# Mutating a nanobody against a bacterial P-II nitrogen regulator

The target is a bacterial member of the P-II family, signalling proteins that regulate nitrogen metabolism.

Target sequence: MKLVQVIIAPEKLESVKEALAEAEVFRFTITEVQGTGHQRAQATVADEPVDIEMFRKIKLEIAVNDSFLQPTIDAVMKAAGDDAVGVGKVLVLRLDDVIRIRTGEHGSDAI

Starting nanobody (VHH): QVQLQESGGGLVQPGGSLRLSCAASGFTVSSAAMSWVRQAPGEGREWVSTIMRIGGTTYYADSVEGRFTIARDNVKNTLYLLMDSLKSDDTAVYYCARDDRGGNGSSYAYWGQGTQVTVSS

Predicted structure:
């Protein structure tokens, strides 16, 4: 079991959702977040400190069984992998357990 | 009613080959993502391979990639696992599974009794 976290520009969201649906990846959550982008270290102007600029981004969180890990990654890369500006990230985390709140099912059955 | 029955296991020497079969009834093998899963004695279940419903794209665990091939025969309604270059670590009971309940690989329509593969010198 894996948790796939996808950090993308907001304009990529709809194409990513379409690609995930084609891969039969139907369950995920979305959060609006702020993150750093292509930060430039700027020289101070009148001795003021350099600010770190924050950009709006979308974070998707996708719990998958191992058989759907690579299909999920492939779908995301197909939909969002060609944009050199606003380059996103895919993080893959191991899940020790998943518990379905309605039923109390554990593990892969709870995905 | 979904039913799956695995066969084709046996005893083989290292470097040998086997073809596993999974006869399906109650659905067509092309209507769902289909997977092979294995379990060695005293260990948890390990995903081996998946063939996707749409486009028939295949995926493999790192431990078997390049050695195993998943395939399906829609006429015989059968899933196959072609295993080449077998190693002792491939010794397990092999199960086929339908991988389509609610998406994200959450299908656990099991899998008959499984078929034993034993690789020993």
């Amino acid at each position: 079991m894996k948790l796939v976290q996808v950090i993308i520009a907001p304009e990529k969201l709809e194409s990513v959702k379409e690609a995930l649906a084609e891969a039969e990846v139907f369950r995920f959550t979305i959060t609006e977040v702020q993150g750093t982008g292509h930060q430039r270290a700027q020289a101070t102007v009148a001795d003021e400190p350099v600010d770190i600029e924050m950009f709006r981004k979308i974070k998707l969180e996708i719990a998958v069984n191992d058989s759907f890990l690579q299909p999920t990654i492939d779908a995301v890369m197909k939909a969002a992998g060609d944009d050199a500006v606003g380059v996103g990230k895919v993080l893959v985390l191991r899940l020790d357990d998943v518990i379905r709140i309605r039923t109390g099912e554990h593990g892969s059955d709870a995905i | 009613q979904v039913q799956l029955q695995e066969s084709g296991g046996g005893l083989v020497q290292p470097g040998g080959s086997l073809r596993l079969s999974c006869a399906a009834s109650g659905f067509t093998v092309s209507s769902a993502a289909m997977s092979w899963v294995r379990q060695a004695p005293g260990e948890g279940r390990e995903w081996v391979s998946t063939i996707m419903r749409i486009g028939g794209t295949t995926y493999y665990a790192d431990s078997v990639e390049g050695r195993f091939t998943i395939a399906r025969d829609n006429v015989k309604n059968t899933l196959y696992l072609l295993m080449d270059s077998l190693k002792s670590d491939d010794t397990a009971v092999y199960y086929c599974a339908r991988d389509d309940r609610g998406g994200n690989g959450s299908s656990y329509a099991y899998w008959g009794q499984g078929t034993q593969v034993t690789v020993s010198s």

The site spans target residues Glu22 to Arg27, much of Ala63 to Asp74, and the C-terminal tail. It combines acidic side chains and loop backbone with the nonpolar rings of Phe68 and Pro71. Numbering is sequential along each chain and follows no antibody scheme. All structures and binding effects here are computed estimates, and none has been tested by experiment.

## Y59D/Y108K

Predicted affinity falls sharply with Y59D/Y108K. In the starting design, CDR2 Tyr59 rests on target Gln70 and Pro71 and hydrogen-bonds to Asp74, while CDR3 Tyr108 grazes target Asp109. The mutant cannot be placed reliably, so repulsion between the new aspartate and target Asp74 is only a possible cause.

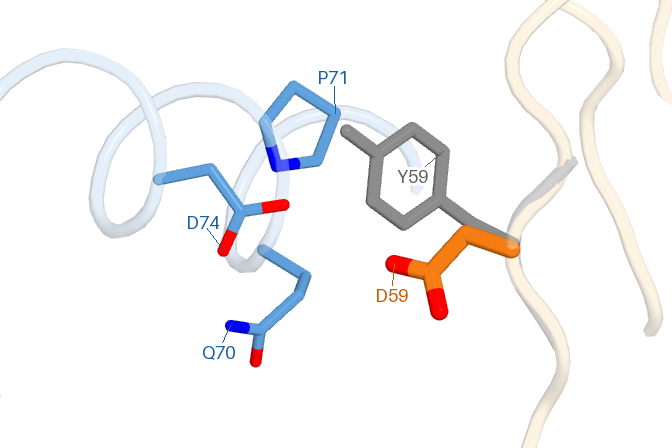
Y59D is overlaid on the earlier pose, with the old side chain gray, the new one orange, and target Gln70, Pro71 and Asp74 blue. The close-ups each come from a single predicted structure, whose polar contacts are dashed; some don't hold up in repeat predictions, and the text doesn't count them.

## R53Y/N104H

R53Y/N104H is predicted to be severely damaging. It removes CDR2 Arg53, which forms a salt bridge with target Glu24, and CDR3 Asn104, which nestles against target Val25, Arg27 and Val64 amid hydrogen bonds to the target backbone. The mutant's binding orientation is uncertain, and either loss could be responsible.

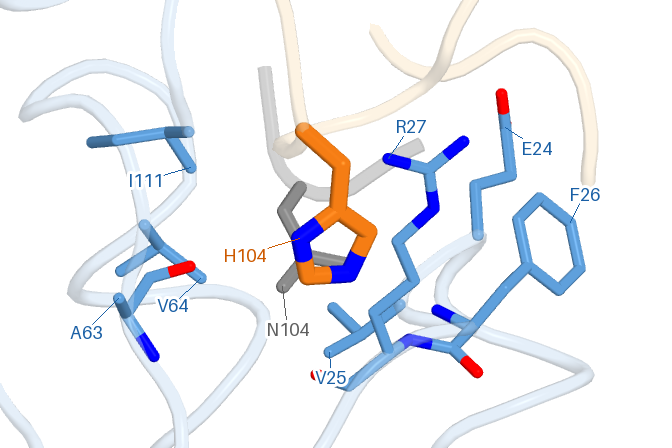
N104H is shown with target Glu24 to Arg27, Ala63, Val64 and Ile111.

## N104D

With N104D alone, computed binding goes down. The asparagine's hydrogen bonds to the backbone of target Phe26, Arg27 and Ala63 disappear, and aspartate only skims target Arg27, Arg100 and Ile111. The two side chains are similar in size, so the likely problem is replacing an amide donor with a negative charge.

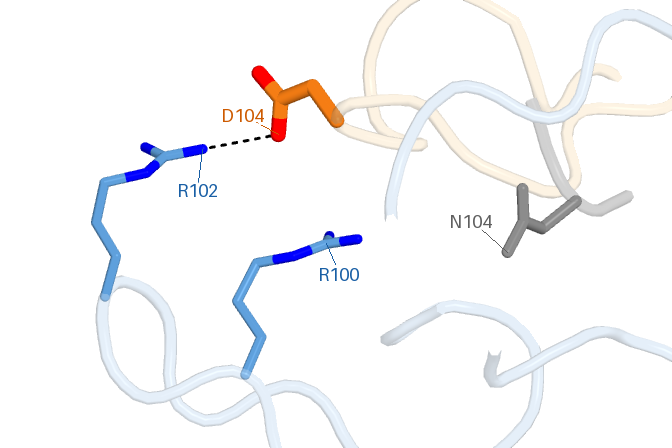
N104D appears near target Arg100 and Arg102, with the old binder overlaid on the new pose.

## G105W/S106I

The CDR3 pair G105W/S106I is predicted to be damaging. Binder Gly105 hydrogen-bonds through its backbone to target Asn65, and binder Ser106 bonds to target Arg27 while touching Ile111. Afterwards, tryptophan lies against Asn65 and isoleucine hardly reaches it. Nonpolar bulk seems a poor substitute for these polar links.

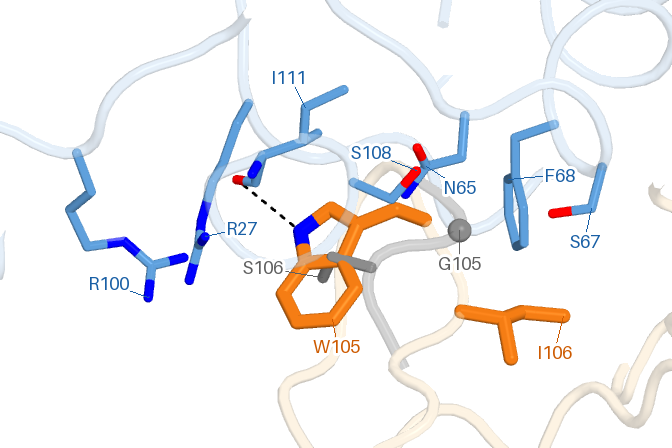
G105W and S106I are shown among target residues including Arg27, Asn65 and Ile111.

## D99I

D99I is predicted to be tolerated, with little change either way. Aspartate and isoleucine at this CDR3 position both lean on target Phe68, which suggests that the charge is dispensable. The starting design remains the running best.

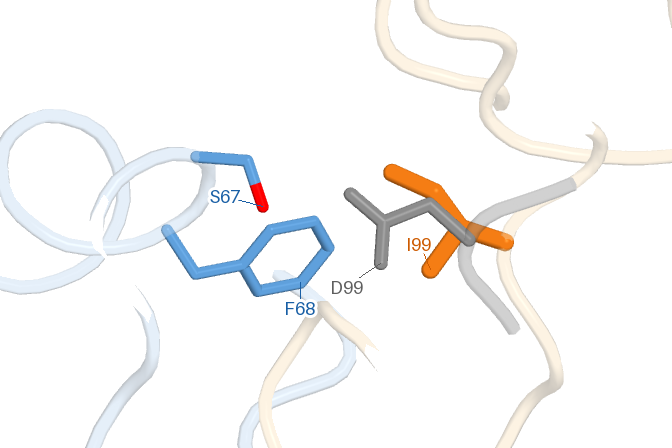
D99I is shown beside target Ser67 and Phe68.

## T50L/I54K

Predicted affinity rises with T50L/I54K, and this CDR2 mutant becomes the running best. Where binder Thr50 only brushes target Ser67, leucine settles against target Phe68, and binder Met52 gains contact with target Ala23. Binder Lys54, like the isoleucine before it, has only marginal contact with target Glu22 and Glu24. Better cover of the aromatic ring and a complementary charge may both help, but their effects are not separated.

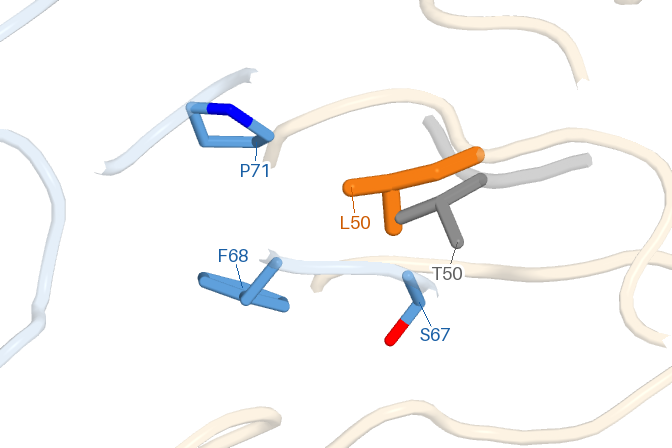
T50L is shown with target Ser67, Phe68 and Pro71.

## Y108S

Y108S leaves computed binding about level. A glancing contact between CDR3 Tyr108 and target Ser67 is lost, while binder Ser106 gains a hydrogen bond to target Arg27. The ring appears to contribute little in this background. The mutation is not carried forward.

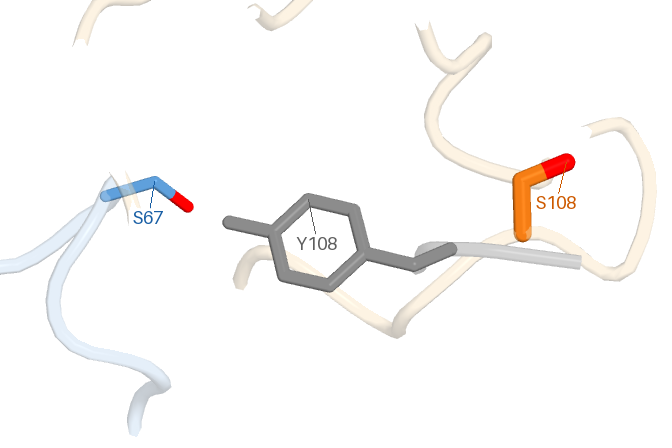
Y108S is shown next to target Ser67.

## Y59H

Predicted affinity falls with Y59H. Histidine still lies against target Gln70 and Pro71 but lacks the hydrogen bond to Asp74, and binder Met52 loses target Phe68. This single mutation suggests that tyrosine's reach and hydroxyl matter beyond simply supplying a ring.

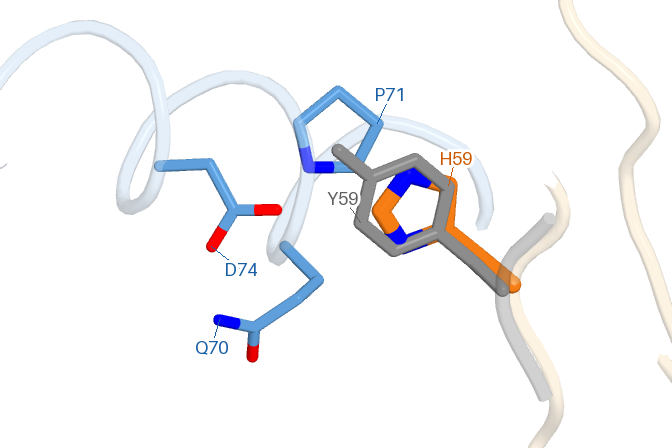
Y59H is shown facing target Gln70, Pro71 and Asp74.

## L50T/D99G

Computed binding goes down for L50T/D99G. Restoring binder Thr50 trades packing on target Phe68 for a faint touch on Ser67, and binder Gly99 gives up the aspartate's now marginal contact with Phe68. Binder Lys54 gains contact with target Glu22, apparently too little to compensate. Both mutations withdraw side-chain surface from the same ring, a plausible reason for the decline.

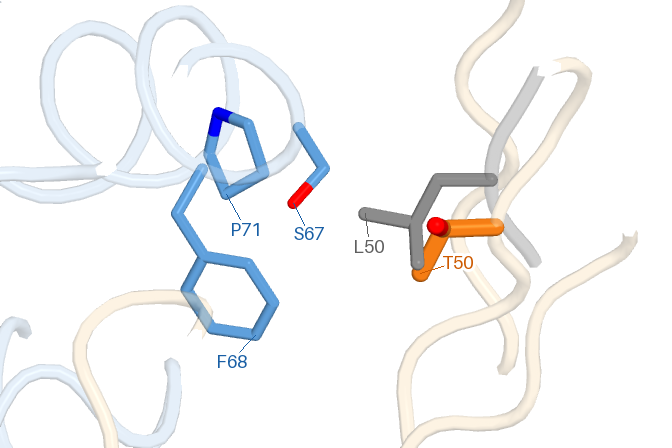
L50T is shown with target Ser67, Phe68 and Pro71.

## T28P/D99H

T28P/D99H is predicted to be advantageous and joins T50L/I54K in the running best. Binder His99 sits against target Phe68, which the aspartate scarcely reaches in this background. CDR1 position 28 makes no lasting target contact as either threonine or proline. Ring-to-ring packing is the visible explanation, although proline could help indirectly by stiffening its loop.

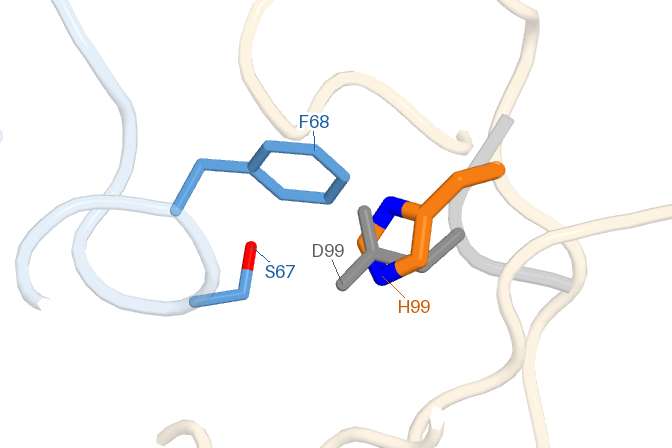
D99H is shown beside target Ser67 and Phe68.

## R53E/Y59T

With R53E/Y59T, predicted affinity falls steeply. The salt bridge from binder Arg53 to target Glu24 gives way to two neighbouring negative charges. Binder Thr59 keeps contact with target Gln70 and Pro71 but loses both packing and hydrogen bonding to Asp74. Each mutation takes a partner from a target acid, and both probably contribute.

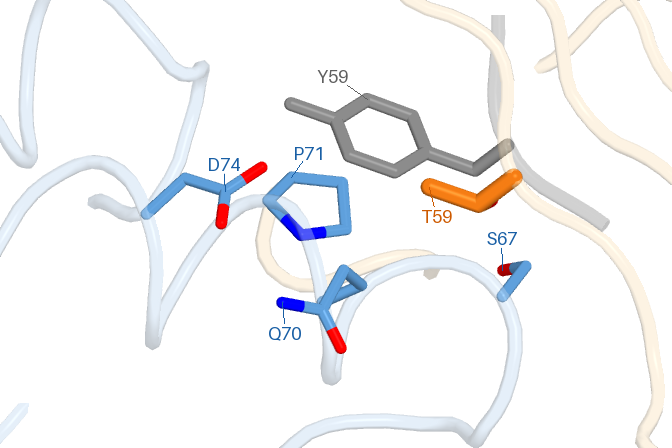
Y59T is shown with target Ser67, Gln70, Pro71 and Asp74.

## R101P

Computed binding goes up with R101P, which is added to the running best. CDR3 Arg101 contacts target Glu24 and forms a salt bridge with it, whereas proline merely grazes target Phe26.

The gains lie elsewhere. Binder Gly105 makes a backbone-to-backbone hydrogen bond with target Glu24, binder Ser106 meets target Val64, and framework Arg45 forms a salt bridge with target Asp109. Binder Asn104 meanwhile loses its contact with target Val64 and its bonds to the backbone of Arg27 and Ala63. Proline restricts the backbone, so it may favor a loop shape that fits better overall.

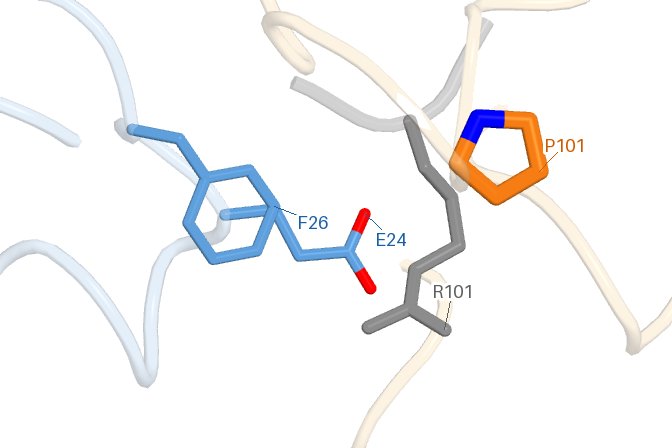
R101P is shown near target Glu24 and Phe26.

## H99W

H99W is predicted to be highly damaging. Tryptophan keeps histidine's contact with target Phe68 and adds Ser67. However, binder Ala33, Arg45 and Trp47 lose target Phe68, Asp109 and Asp66, respectively, even as binder Gly102 and Asn104 pick up contacts. The larger ring probably crowds this spot and shifts the nanobody.

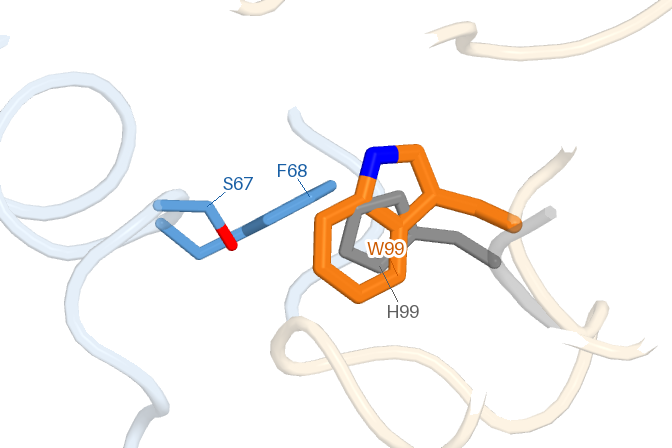
H99W is shown beside target Ser67 and Phe68.

## G105M

G105M sends computed binding far down. Methionine touches target Glu24 and Phe68, but glycine's backbone bond to Glu24 is gone. Binder Ser106 and Ser107 also lose their bonds to the backbone of target Asn65 and Ile111, respectively. Together with G105W/S106I, this suggests that the loop needs glycine's small size or flexibility to align its hydrogen bonds.

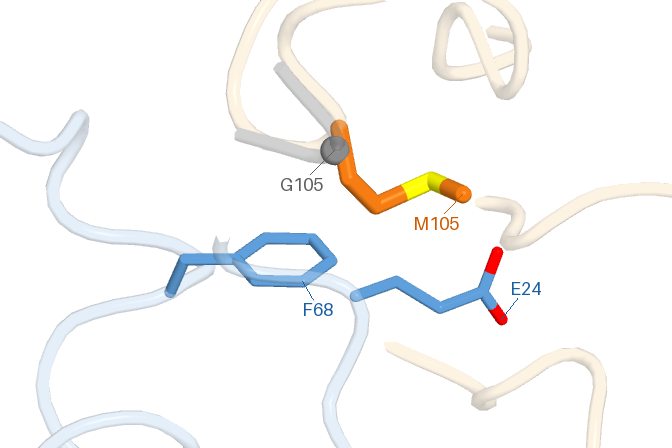
G105M is shown with target Glu24 and Phe68.

## Y59N/S106E

Predicted affinity falls a long way with Y59N/S106E. Binder Asn59 retains target Pro71 but loses Gln70 and Asp74. Binder Ser106 fits against target Val64 and Phe68 and hydrogen-bonds with Asn65, while glutamate lies on Asn65 and Ser67 without those bonds. Binder Ala33, Arg45 and Trp47 lose the same contacts as in H99W, and Gly102 and Asn104 again gain some, hinting at a similar displacement.

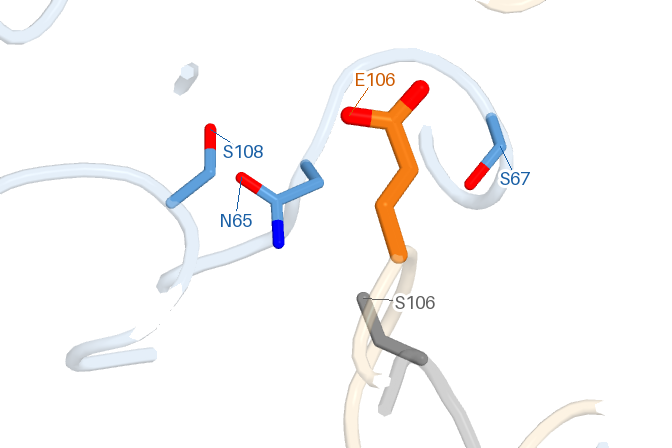
S106E appears with target Asn65, Ser67 and Ser108, with the old binder overlaid on the new pose.

## A33V/R53K

A33V/R53K is predicted to be strongly damaging. In CDR1, valine keeps alanine's contact with target Phe68 and adds Glu24, and binder Lys53 preserves the salt bridge to Glu24. These local contacts do not explain so large a drop. Elsewhere, despite some new packing, binder Arg45, Met52 and Gly105 lose their links to target Asp109, Phe68 and Glu24, respectively. Either mutation might be disturbing the wider fit.

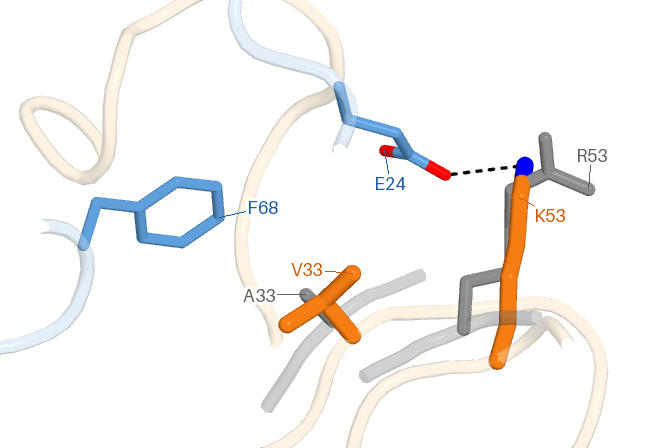
A33V and R53K are shown with target Glu24 and Phe68.

## T28P/T50L/I54K/D99H/R101P

The overall best design carries these five mutations. Its predicted binding is far better than that of the starting nanobody, and its interface is modelled with confidence.

Final sequence: QVQLQESGGGLVQPGGSLRLSCAASGFPVSSAAMSWVRQAPGEGREWVSLIMRKGGTTYYADSVEGRFTIARDNVKNTLYLLMDSLKSDDTAVYYCARHDPGGNGSSYAYWGQGTQVTVSS

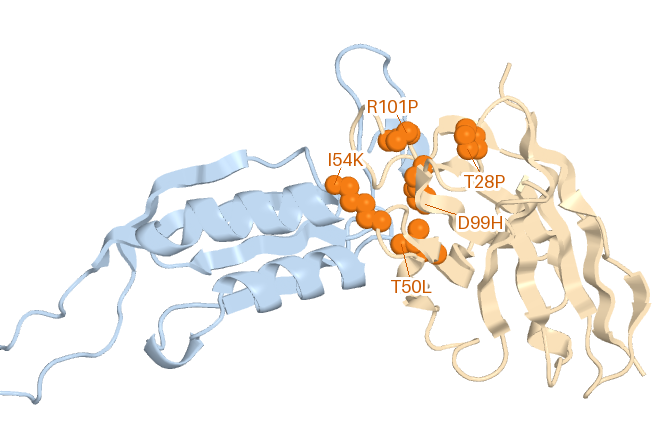
The whole final complex is shown with the target pale blue, the binder pale orange, and the side chains that differ from the start as orange spheres.

## What this target wants from a binder

The predictions favor a snug enclosure of target Phe68 by binder Ala33, Leu50, Met52, His99 and Ser106, with framework Trp47 resting on neighbouring target Asp66 and Ser67. Moderate size appears to suit this patch: leucine at 50 and histidine at 99 each arrive in a favorable pair of mutations, whereas tryptophan at 99 is strongly disfavored.

Around it, the models prefer partners for the target's acids. Binder Arg53, Lys54 and Arg45 form salt bridges with target Glu24, Glu22 and Asp109, respectively. Binder Tyr59 covers target Gln70 and Pro71 while bonding to Asp74. Every mutant that replaces Tyr59 or Arg53 has lower predicted affinity, although Arg53 is never changed alone.

In CDR3, the predictions favor proline at 101, an amide at 104, glycine at 105 and a small hydroxyl side chain at 106, which together seem to let the loop follow the target backbone. Binder position 108 tolerates serine in the one background tested. The changes to avoid are bulk at 105 or 106, acidic residues at 53, 59, 104 or 106, and added packing that costs backbone hydrogen bonds. Of those acidic substitutions, only N104D is tested in isolation.